Biochemist: The target is a DUF4250 domain-containing protein from the Terrabacteria group.

Target sequence: MDNNKLKTMDPFMLLSIVNMKLRDFYSNLDDYCEDIGVDKELLKERLLTVGYKYDGETNSFVSL

Starting antibody Fv, each chain numbered sequentially: VH: QVQLLESGGGLVQPGGSLRLSCAASGFTFSDYDMSWVRQAPGKGLEWVSGIFAIGGPTYYADSVKGRFTISRDNSKNTLYLQMNSLRAEDTAVYYCARERGGVSTGDPNGYWGQGTLVTVSS VL: QSVLTQPPSASGTPGQRVTISCSGSSSKSGRYSFSWYQQLPGTAPKLLIYKNNNRPSGVPDRFSGSKSGTSASLAISGLQSEDEADYYCSASDIDDTLPVFGGGTKLTVL

Backbone model:
């Protein structure tokens, strides 16, 4: 996963992969983005386009 | 009570096809990623395929890519595995598994069905 | 592709502590999230440990998991006769989508 894939990957595939990695490897979105080296705001913008927003309580992107 | 019930196993010849089903109940099926795991008689476990809850992206073990297709019908609470071009090495008990995930936080979920036997033999 | 190696067998007596190892090898990052499964004879596998060291609800705290580098360990304290089963480690590599299983360890309670 990198910033180029954030721009080009199908948003639902991106959503699913990010949620799986958050579930299995990270406690929060900041740690994921820092460790992977991706732009957090770019990621949030991409997933917002399909109606998903990060929820810190579930540590996942959830539907609006 | 989470329940996963596999069906559709049986005896099939090499090169044949079979479709497995997994009926899910006791939870919101559409919230969970699902997978198939198999176990050849007397052998260990092998991850076969998975499908994400949202949008339906799929992934496969190299040994089954191009031959097996995982799918789900959220309106029927059912997971499927279409198996084509079957080989003797596909002989196994096939388990339906609910992965950890969904909007339910902190609840560790790793529920498996009891499996269905697929035998590929001449 | 990641490979997980477990000893084929382990044994202990009731009340003792037993550990089962799981050694990962890979040409990739080797950054793993480990799970452990128990398979009692004639039954489906049951999740014991996820995300390296977490127990699902209903799993006794005498089962514990740990991770060191690319390796994991399952510890069973206060060993009981009903713990006689096959134990599988599973790992997700952060660079892969599909997890892998170890070959399994048959635990005998003497």
């Amino acid at each position: 996963m990198d910033n180029n894939k954030l721009k080009t990957m199908d948003p639902f595939m991106l959503l699913s992969i990010v949620n799986m990695k958050l579930r299995d490897f990270y406690s929060n979105l900041d740690d994921y983005c820092e460790d992977i080296g991706v732009d957090k705001e770019l990621l949030k913008e991409r997933l917002l386009t399909v109606g998903y927003k990060y929820d810190g309580e579930t540590n996942s992107f959830v539907s609006l | 009570q989470v329940q996963l019930l596999e069906s559709g196993g049986g005896l099939v010849q090499p090169g044949g096809s079979l479709r497995l089903s997994c009926a899910a109940s006791g939870f919101t099926f559409s919230d969970y990623d699902m997978s198939w795991v198999r176990q050849a008689p007397g052998k260990g476990l092998e991850w076969v395929s998975g499908i994400f809850a949202i949008g339906g992206p799929t992934y496969y073990a190299d040994s089954v890519k191009g031959r097996f297709t995982i799918s789900r019908d959220n309106s029927k609470n059912t997971l499927y595995l279409q198996m084509n071009s079957l080989r003797a090495e596909d002989t196994a008990v096939y388990y339906c598994a609910r992965e950890r995930g969904g909007v339910s936080t902190g609840d560790p979920n790793g529920y498996w069905g009891q499996g269905t036997l697929v035998t590929v033999s001449s | 592709q990641s490979v997980l190696t477990q000893p084929p067998s382990a044994s202990g007596t009731p009340g003792q502590r037993v550990t089962i190892s799981c050694s990962g090898s890979s040409s990739k990052s080797g950054r793993y999230s480990f799970s452990w499964y128990q398979q009692l004879p004639g039954t489906a596998p049951k999740l014991l440990i996820y995300k390296n060291n977490n127990r699902p609800s209903g799993v006794p705290d005498r089962f514990s998991g740990s991770k060191s580098g690319t390796s994991a360990s399952l510890a069973i304290s206060g060993l009981q006769s009903e713990d006689e089963a096959d134990y599988y480690c599973s790992a997700s590599d952060i660079d892969d989508t599909l997890p892998v299983f170890g070959g399994g360890t048959k635990l005998t309670v003497l």

Structural biologist: All structures and binding effects here are predicted by computation, not measured in a laboratory.

Biochemist: What happens with VL T97I, in CDR-L3?

Structural biologist: The threonine rests against target M20. With isoleucine, the design is a better predicted binder and becomes the working design. The new side chain touches both I17 and M20 of the target, so its extra hydrocarbon probably covers more of that nonpolar helical surface.

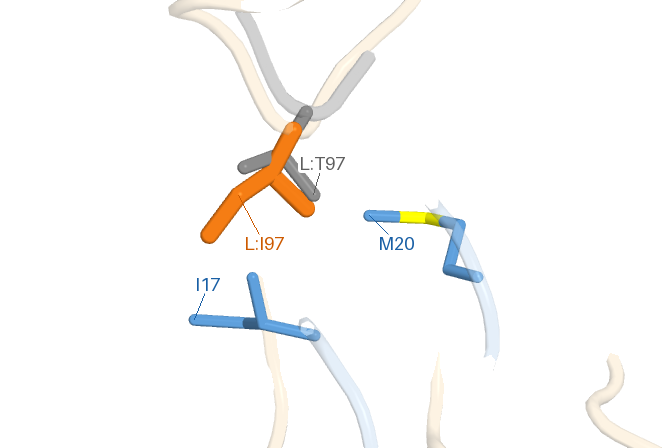
VL T97I beside target I17 and M20, with the old side chain gray, the new one orange and target residues blue. These views use one predicted model apiece and draw its polar contacts as dashes; only those that persist from model to model count as bonds in the text.

Biochemist: What about VH F52Y, R100S and V103R together?

Structural biologist: VH F52, in CDR-H2, lies against target M13, S16 and M20. In CDR-H3, VH R100 contacts target R23 and forms a salt bridge with D24, while VH V103 has no consistent partner. This design comes out far behind in the prediction. No reliable binding arrangement emerges, so the changes cannot be judged separately.

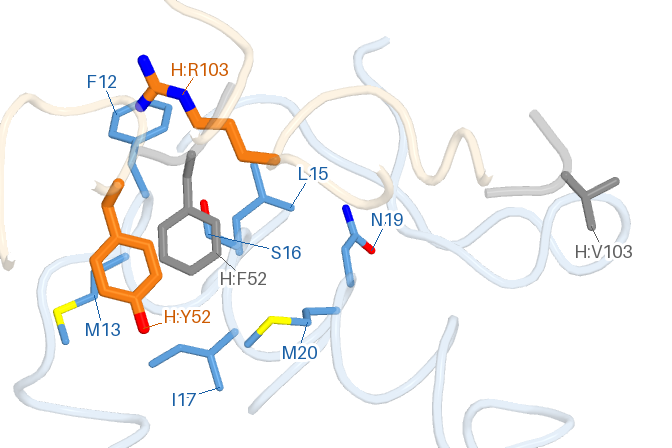
VH F52Y and V103R, with target residues including M13, S16 and M20.

Biochemist: And VH G55S with VL I97G?

Structural biologist: VH G55 grazes target F12, and VL I97 covers target I17 and M20. The pair is predicted to destabilize the complex. The serine still only grazes F12, the new glycine holds no lasting contact, and backbone hydrogen bonds from VH R100 and VL D96 disappear. Uncovering the nonpolar patch is the likely cost, though that change is not isolated.

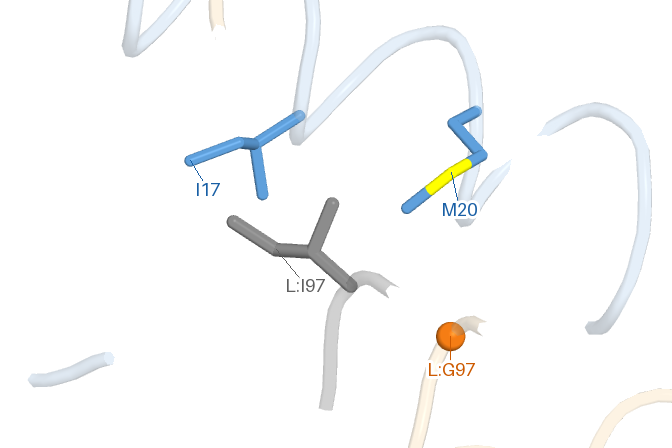
VL I97G with target I17 and M20.

Biochemist: How does VH R100D fare?

Structural biologist: The arginine pairs with target D24 but also lies against the like-charged R23. Aspartate gives a poorer predicted binder. The backbone hydrogen bond to R23 survives, but the salt bridge goes and VL K51 loses target F25 and Y26. A new VL R31 bond to Y26 and relief from repulsion apparently do not compensate.

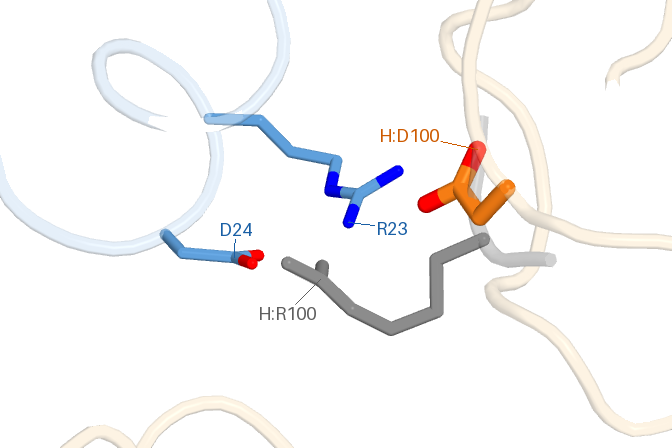
VH R100D with target R23 and D24.

Biochemist: Suppose VH F52L is combined with VL R31Y?

Structural biologist: The phenylalanine sits on target M13, S16 and M20, and the CDR-L1 arginine forms a salt bridge with target D35. The combination is predicted to destabilize the complex severely, leaving no dependable structure. Losing the ring, the charge or both could be responsible.

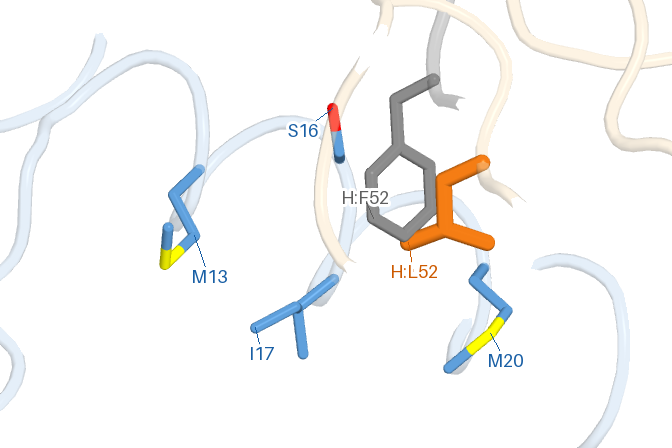
VH F52L with target M13, S16, I17 and M20.

Biochemist: What does VH S104Y do?

Structural biologist: This CDR-H3 serine only brushes target T58, S60 and V62. The prediction is about level, so the working design stays. Tyrosine leans on target V62 and hydrogen-bonds to S63, but those contacts bring no evident benefit.

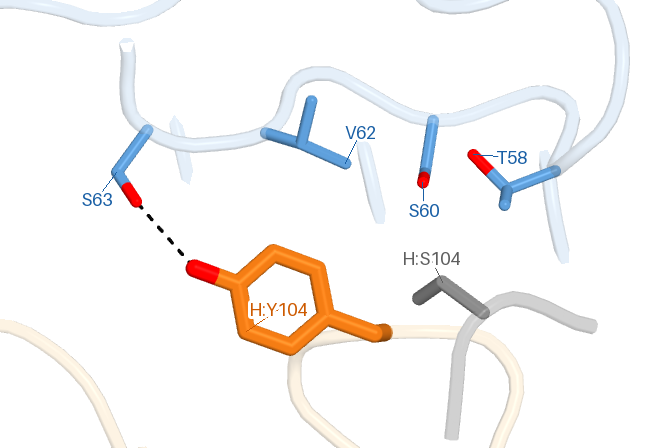
VH S104Y with target T58, S60, V62 and S63.

Biochemist: How about VH F52Y with VL S33A and I94V?

Structural biologist: Besides VH F52 on its helix, this involves VL S33, which touches target D24 and F25 and hydrogen-bonds to the D24 backbone. VL I94 contacts target F25, Y26 and I36, and its backbone bonds to K21. The design comes out behind in the prediction. Tyrosine keeps only S16, alanine only F25, and valine just skims I36. VL K51 also loses F25 and Y26. Thinner packing across the interface probably explains the drop.

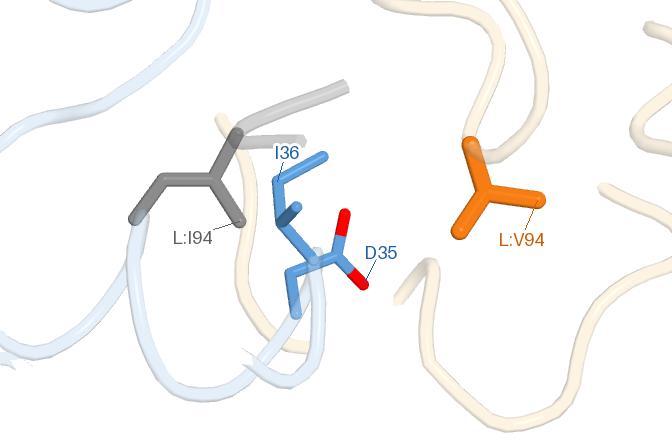
VL I94V with target D35 and I36, the old binder overlaid on the new pose.

Biochemist: And VH F52T with VL D93L and I94K?

Structural biologist: VL D93 bonds through its backbone to target K21, and the other two make the contacts just described. This is a much poorer predicted binder, with no trustworthy placement on the target. Putting polar side chains at two hydrophobic packing positions is a plausible cause, but VL D93L may contribute.

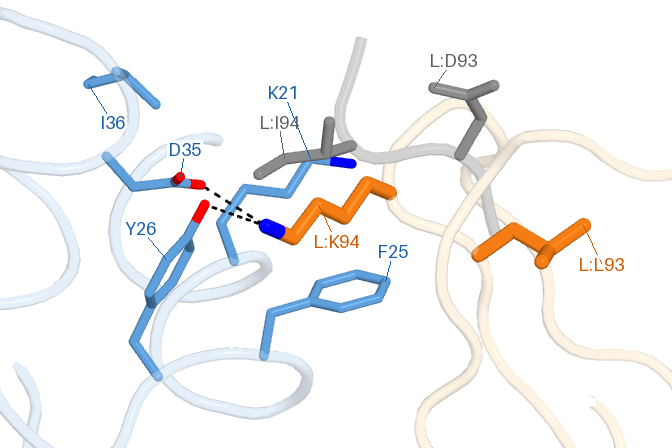
VL I94K and D93L with target K21, F25, Y26, D35 and I36.

Biochemist: What about VH S104H?

Structural biologist: The serine, again, lightly touches target T58, S60 and V62. Predicted binding is essentially unchanged, and serine stays. Histidine finds no regular partner. Taken with the tyrosine result, this suggests the position contributes little.

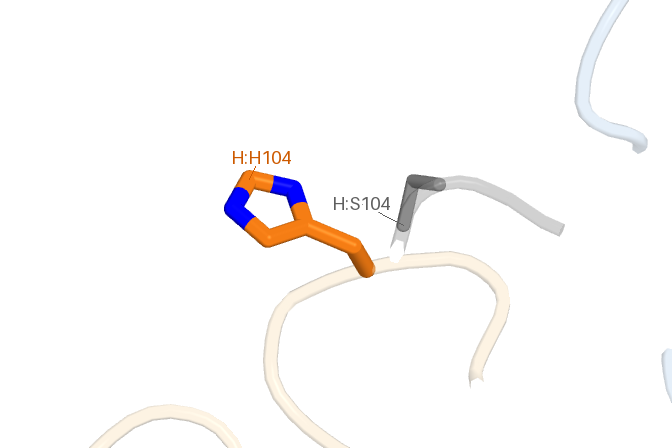
VH S104H, the old binder overlaid on the new pose, with no target residue close enough to draw.

Biochemist: What does VH R100S do alone?

Structural biologist: It removes the arginine that lies along target R23 and pairs with D24. The change is predicted to destabilize the complex. Only the backbone bond to R23 remains. Since neutral serine falls short too, aspartate's problem probably goes beyond its negative charge to the missing salt bridge and packing.

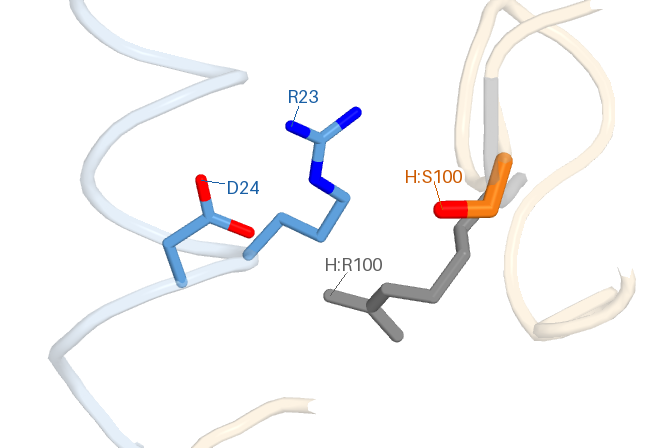
VH R100S with target R23 and D24.

Biochemist: And VH R100W together with VL K51H?

Structural biologist: Both old residues engage the same stretch of target. VH R100 meets R23 and D24, while VL K51, in CDR-L2, touches D24 and F25 and hydrogen-bonds to the backbone of R23 and Y26. The result is a poorer predicted binder. Tryptophan rests on R23 and histidine on F25 and Y26, but the salt bridge and hydrogen bonds are gone. Ring packing seems an inadequate substitute.

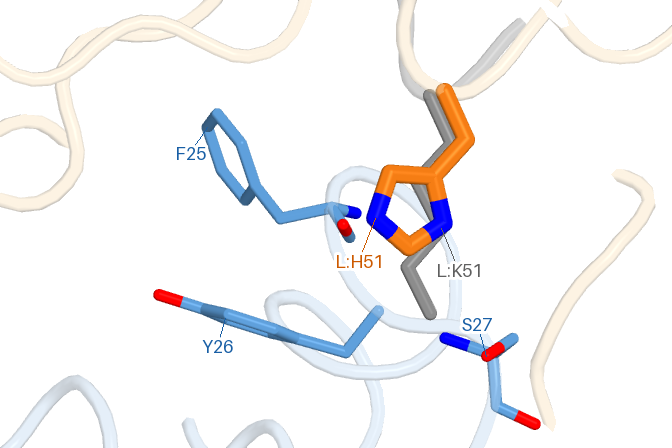
VL K51H with target F25, Y26 and S27, the old binder overlaid on the new pose.

Biochemist: Where does VH I54L with VL S92I land?

Structural biologist: VH I54 touches target F12 and L15, and VL S92 touches target F25. The design roughly ties in the prediction and is not kept. Leucine retains only F12, isoleucine adds D24, and VH R100 loses its backbone bond to R23. Small gains and losses may cancel.

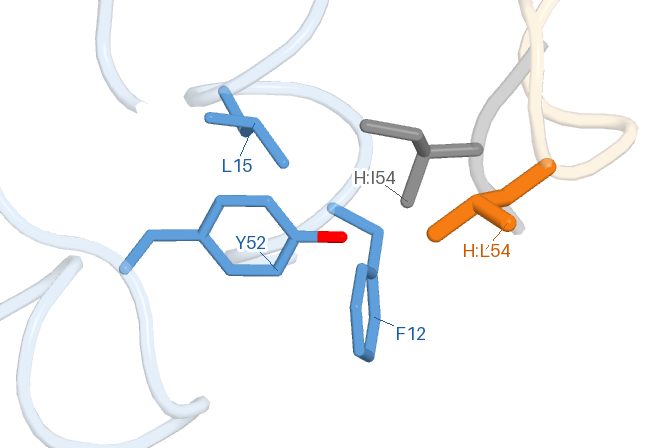
VH I54L with target F12, L15 and Y52.

Biochemist: What about VH E99N with VL K51S?

Structural biologist: VH E99 only grazes target R23, whereas VL K51 bonds to the target backbone at R23 and Y26. This pair falls far behind in the prediction. The binder shifts, asparagine has no stable contact, and serine merely brushes D24. VL R31 gains a bond to the F25 backbone, but VH R100, VL S33 and VL S92 all lose contacts. I suspect serine is too short to replace the lysine as an anchor, although VH E99N could share the blame.

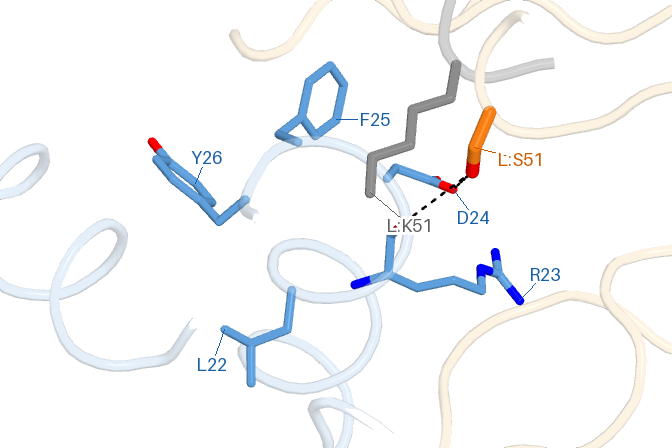
VL K51S with target L22, R23, D24, F25 and Y26.

Biochemist: How do VH P57L, VH V103P and VL R31K do together?

Structural biologist: VH P57 lies on target F12 and M13, VH V103 has no steady partner, and VL R31 pairs with target D35. The trio is predicted to stabilize the complex, and it becomes the working design. Leucine touches M13, and the new proline grazes T58. Lysine keeps the salt bridge and adds a hydrogen bond to the D35 backbone, while VL I94 gains packing on target K21. A closer fit around D35 may help, but no single change can take the credit.

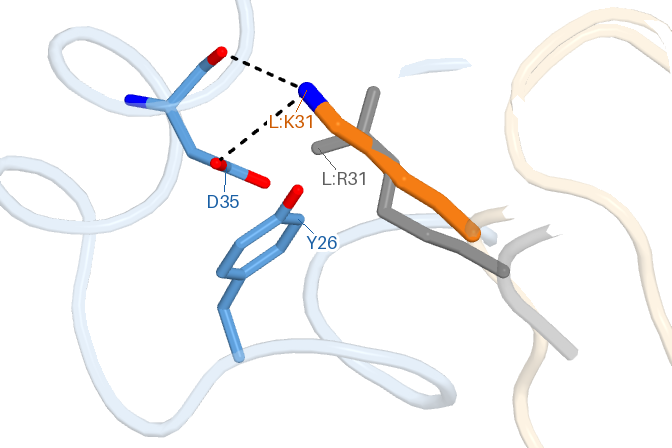
VL R31K with target Y26 and D35.

Biochemist: And VL S92D with D96K, both in CDR-L3?

Structural biologist: The serine touches target F25, and the aspartate's backbone bonds to target K21. This design comes out ahead in the prediction and is the new working design. VL D92 forms a salt bridge with K21, hydrogen-bonds to Y26 and packs against both, as well as F25. VL K96 keeps the backbone bond. Some contacts elsewhere go, including the VL K31 salt bridge, while VH F52 gains target I17 and VL S29 gains E34. A well-placed negative charge beside K21 is the likeliest benefit, though the two changes are not separated.

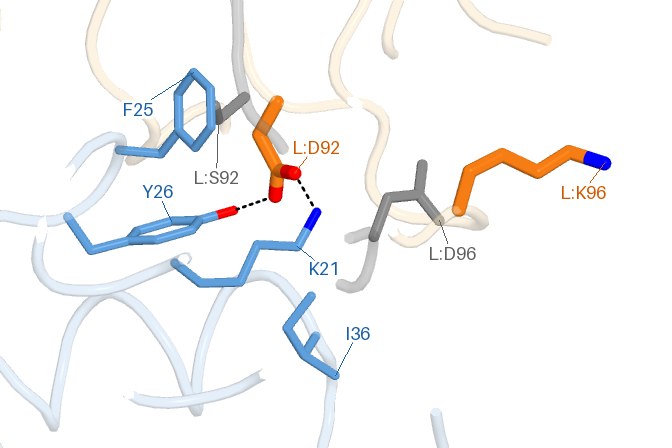
VL S92D and D96K with target K21, F25, Y26 and I36, the old binder overlaid on the new pose.

Biochemist: What happens with VH L57V?

Structural biologist: The leucine rests on target M13. Valine makes a far poorer predicted binder, so leucine stays. M13 is still contacted, and VH I54 and VL S33 even gain interactions, but VL S29 and G30 lose theirs with target E34 and D35. The shorter side chain might alter how the Fv sits, but the local contacts do not explain so large a drop.

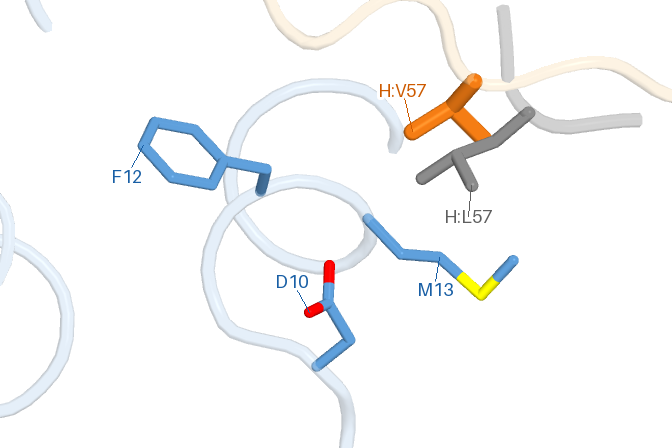
VH L57V with target D10, F12 and M13.

Biochemist: Which design is best overall?

Structural biologist: The one carrying VH P57L and V103P with VL R31K, S92D, D96K and T97I. It is a far better predicted binder than the start, with a confidently modelled interface.

Its sequence: VH: QVQLLESGGGLVQPGGSLRLSCAASGFTFSDYDMSWVRQAPGKGLEWVSGIFAIGGLTYYADSVKGRFTISRDNSKNTLYLQMNSLRAEDTAVYYCARERGGPSTGDPNGYWGQGTLVTVSS VL: QSVLTQPPSASGTPGQRVTISCSGSSSKSGKYSFSWYQQLPGTAPKLLIYKNNNRPSGVPDRFSGSKSGTSASLAISGLQSEDEADYYCSADDIDKILPVFGGGTKLTVL

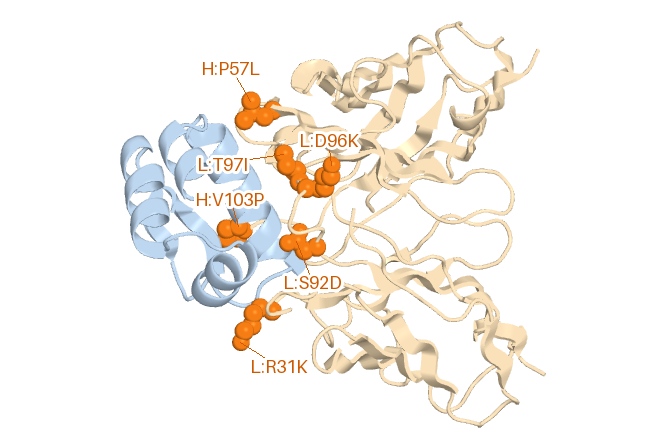
The whole final complex, with the target pale blue, the binder pale orange and side chains that differ from the start as orange spheres.

Biochemist: So what does this target want from a binder?

Structural biologist: The predictions favor hydrophobic cover for the target helix bearing M13, I17 and M20, supplied by VH F52, VH L57 and VL I97. The neighboring stretch suits precisely placed charges: VL D92 for target K21 and Y26, VH R100 for target D24, VH D33 for target R23, and the long VL K51 for the backbone there. CDR-L1 hydrogen-bonds to target D35, with VL I94 packing on D35 and I36.

The predictions argue against shortening VH L57 to valine or replacing VH R100. Designs that alter VH F52 or VL K51, or replace the isoleucines at VL 94 and 97, also fall behind, though always with other changes present. Adding bulk at VH S104 brings no predicted gain.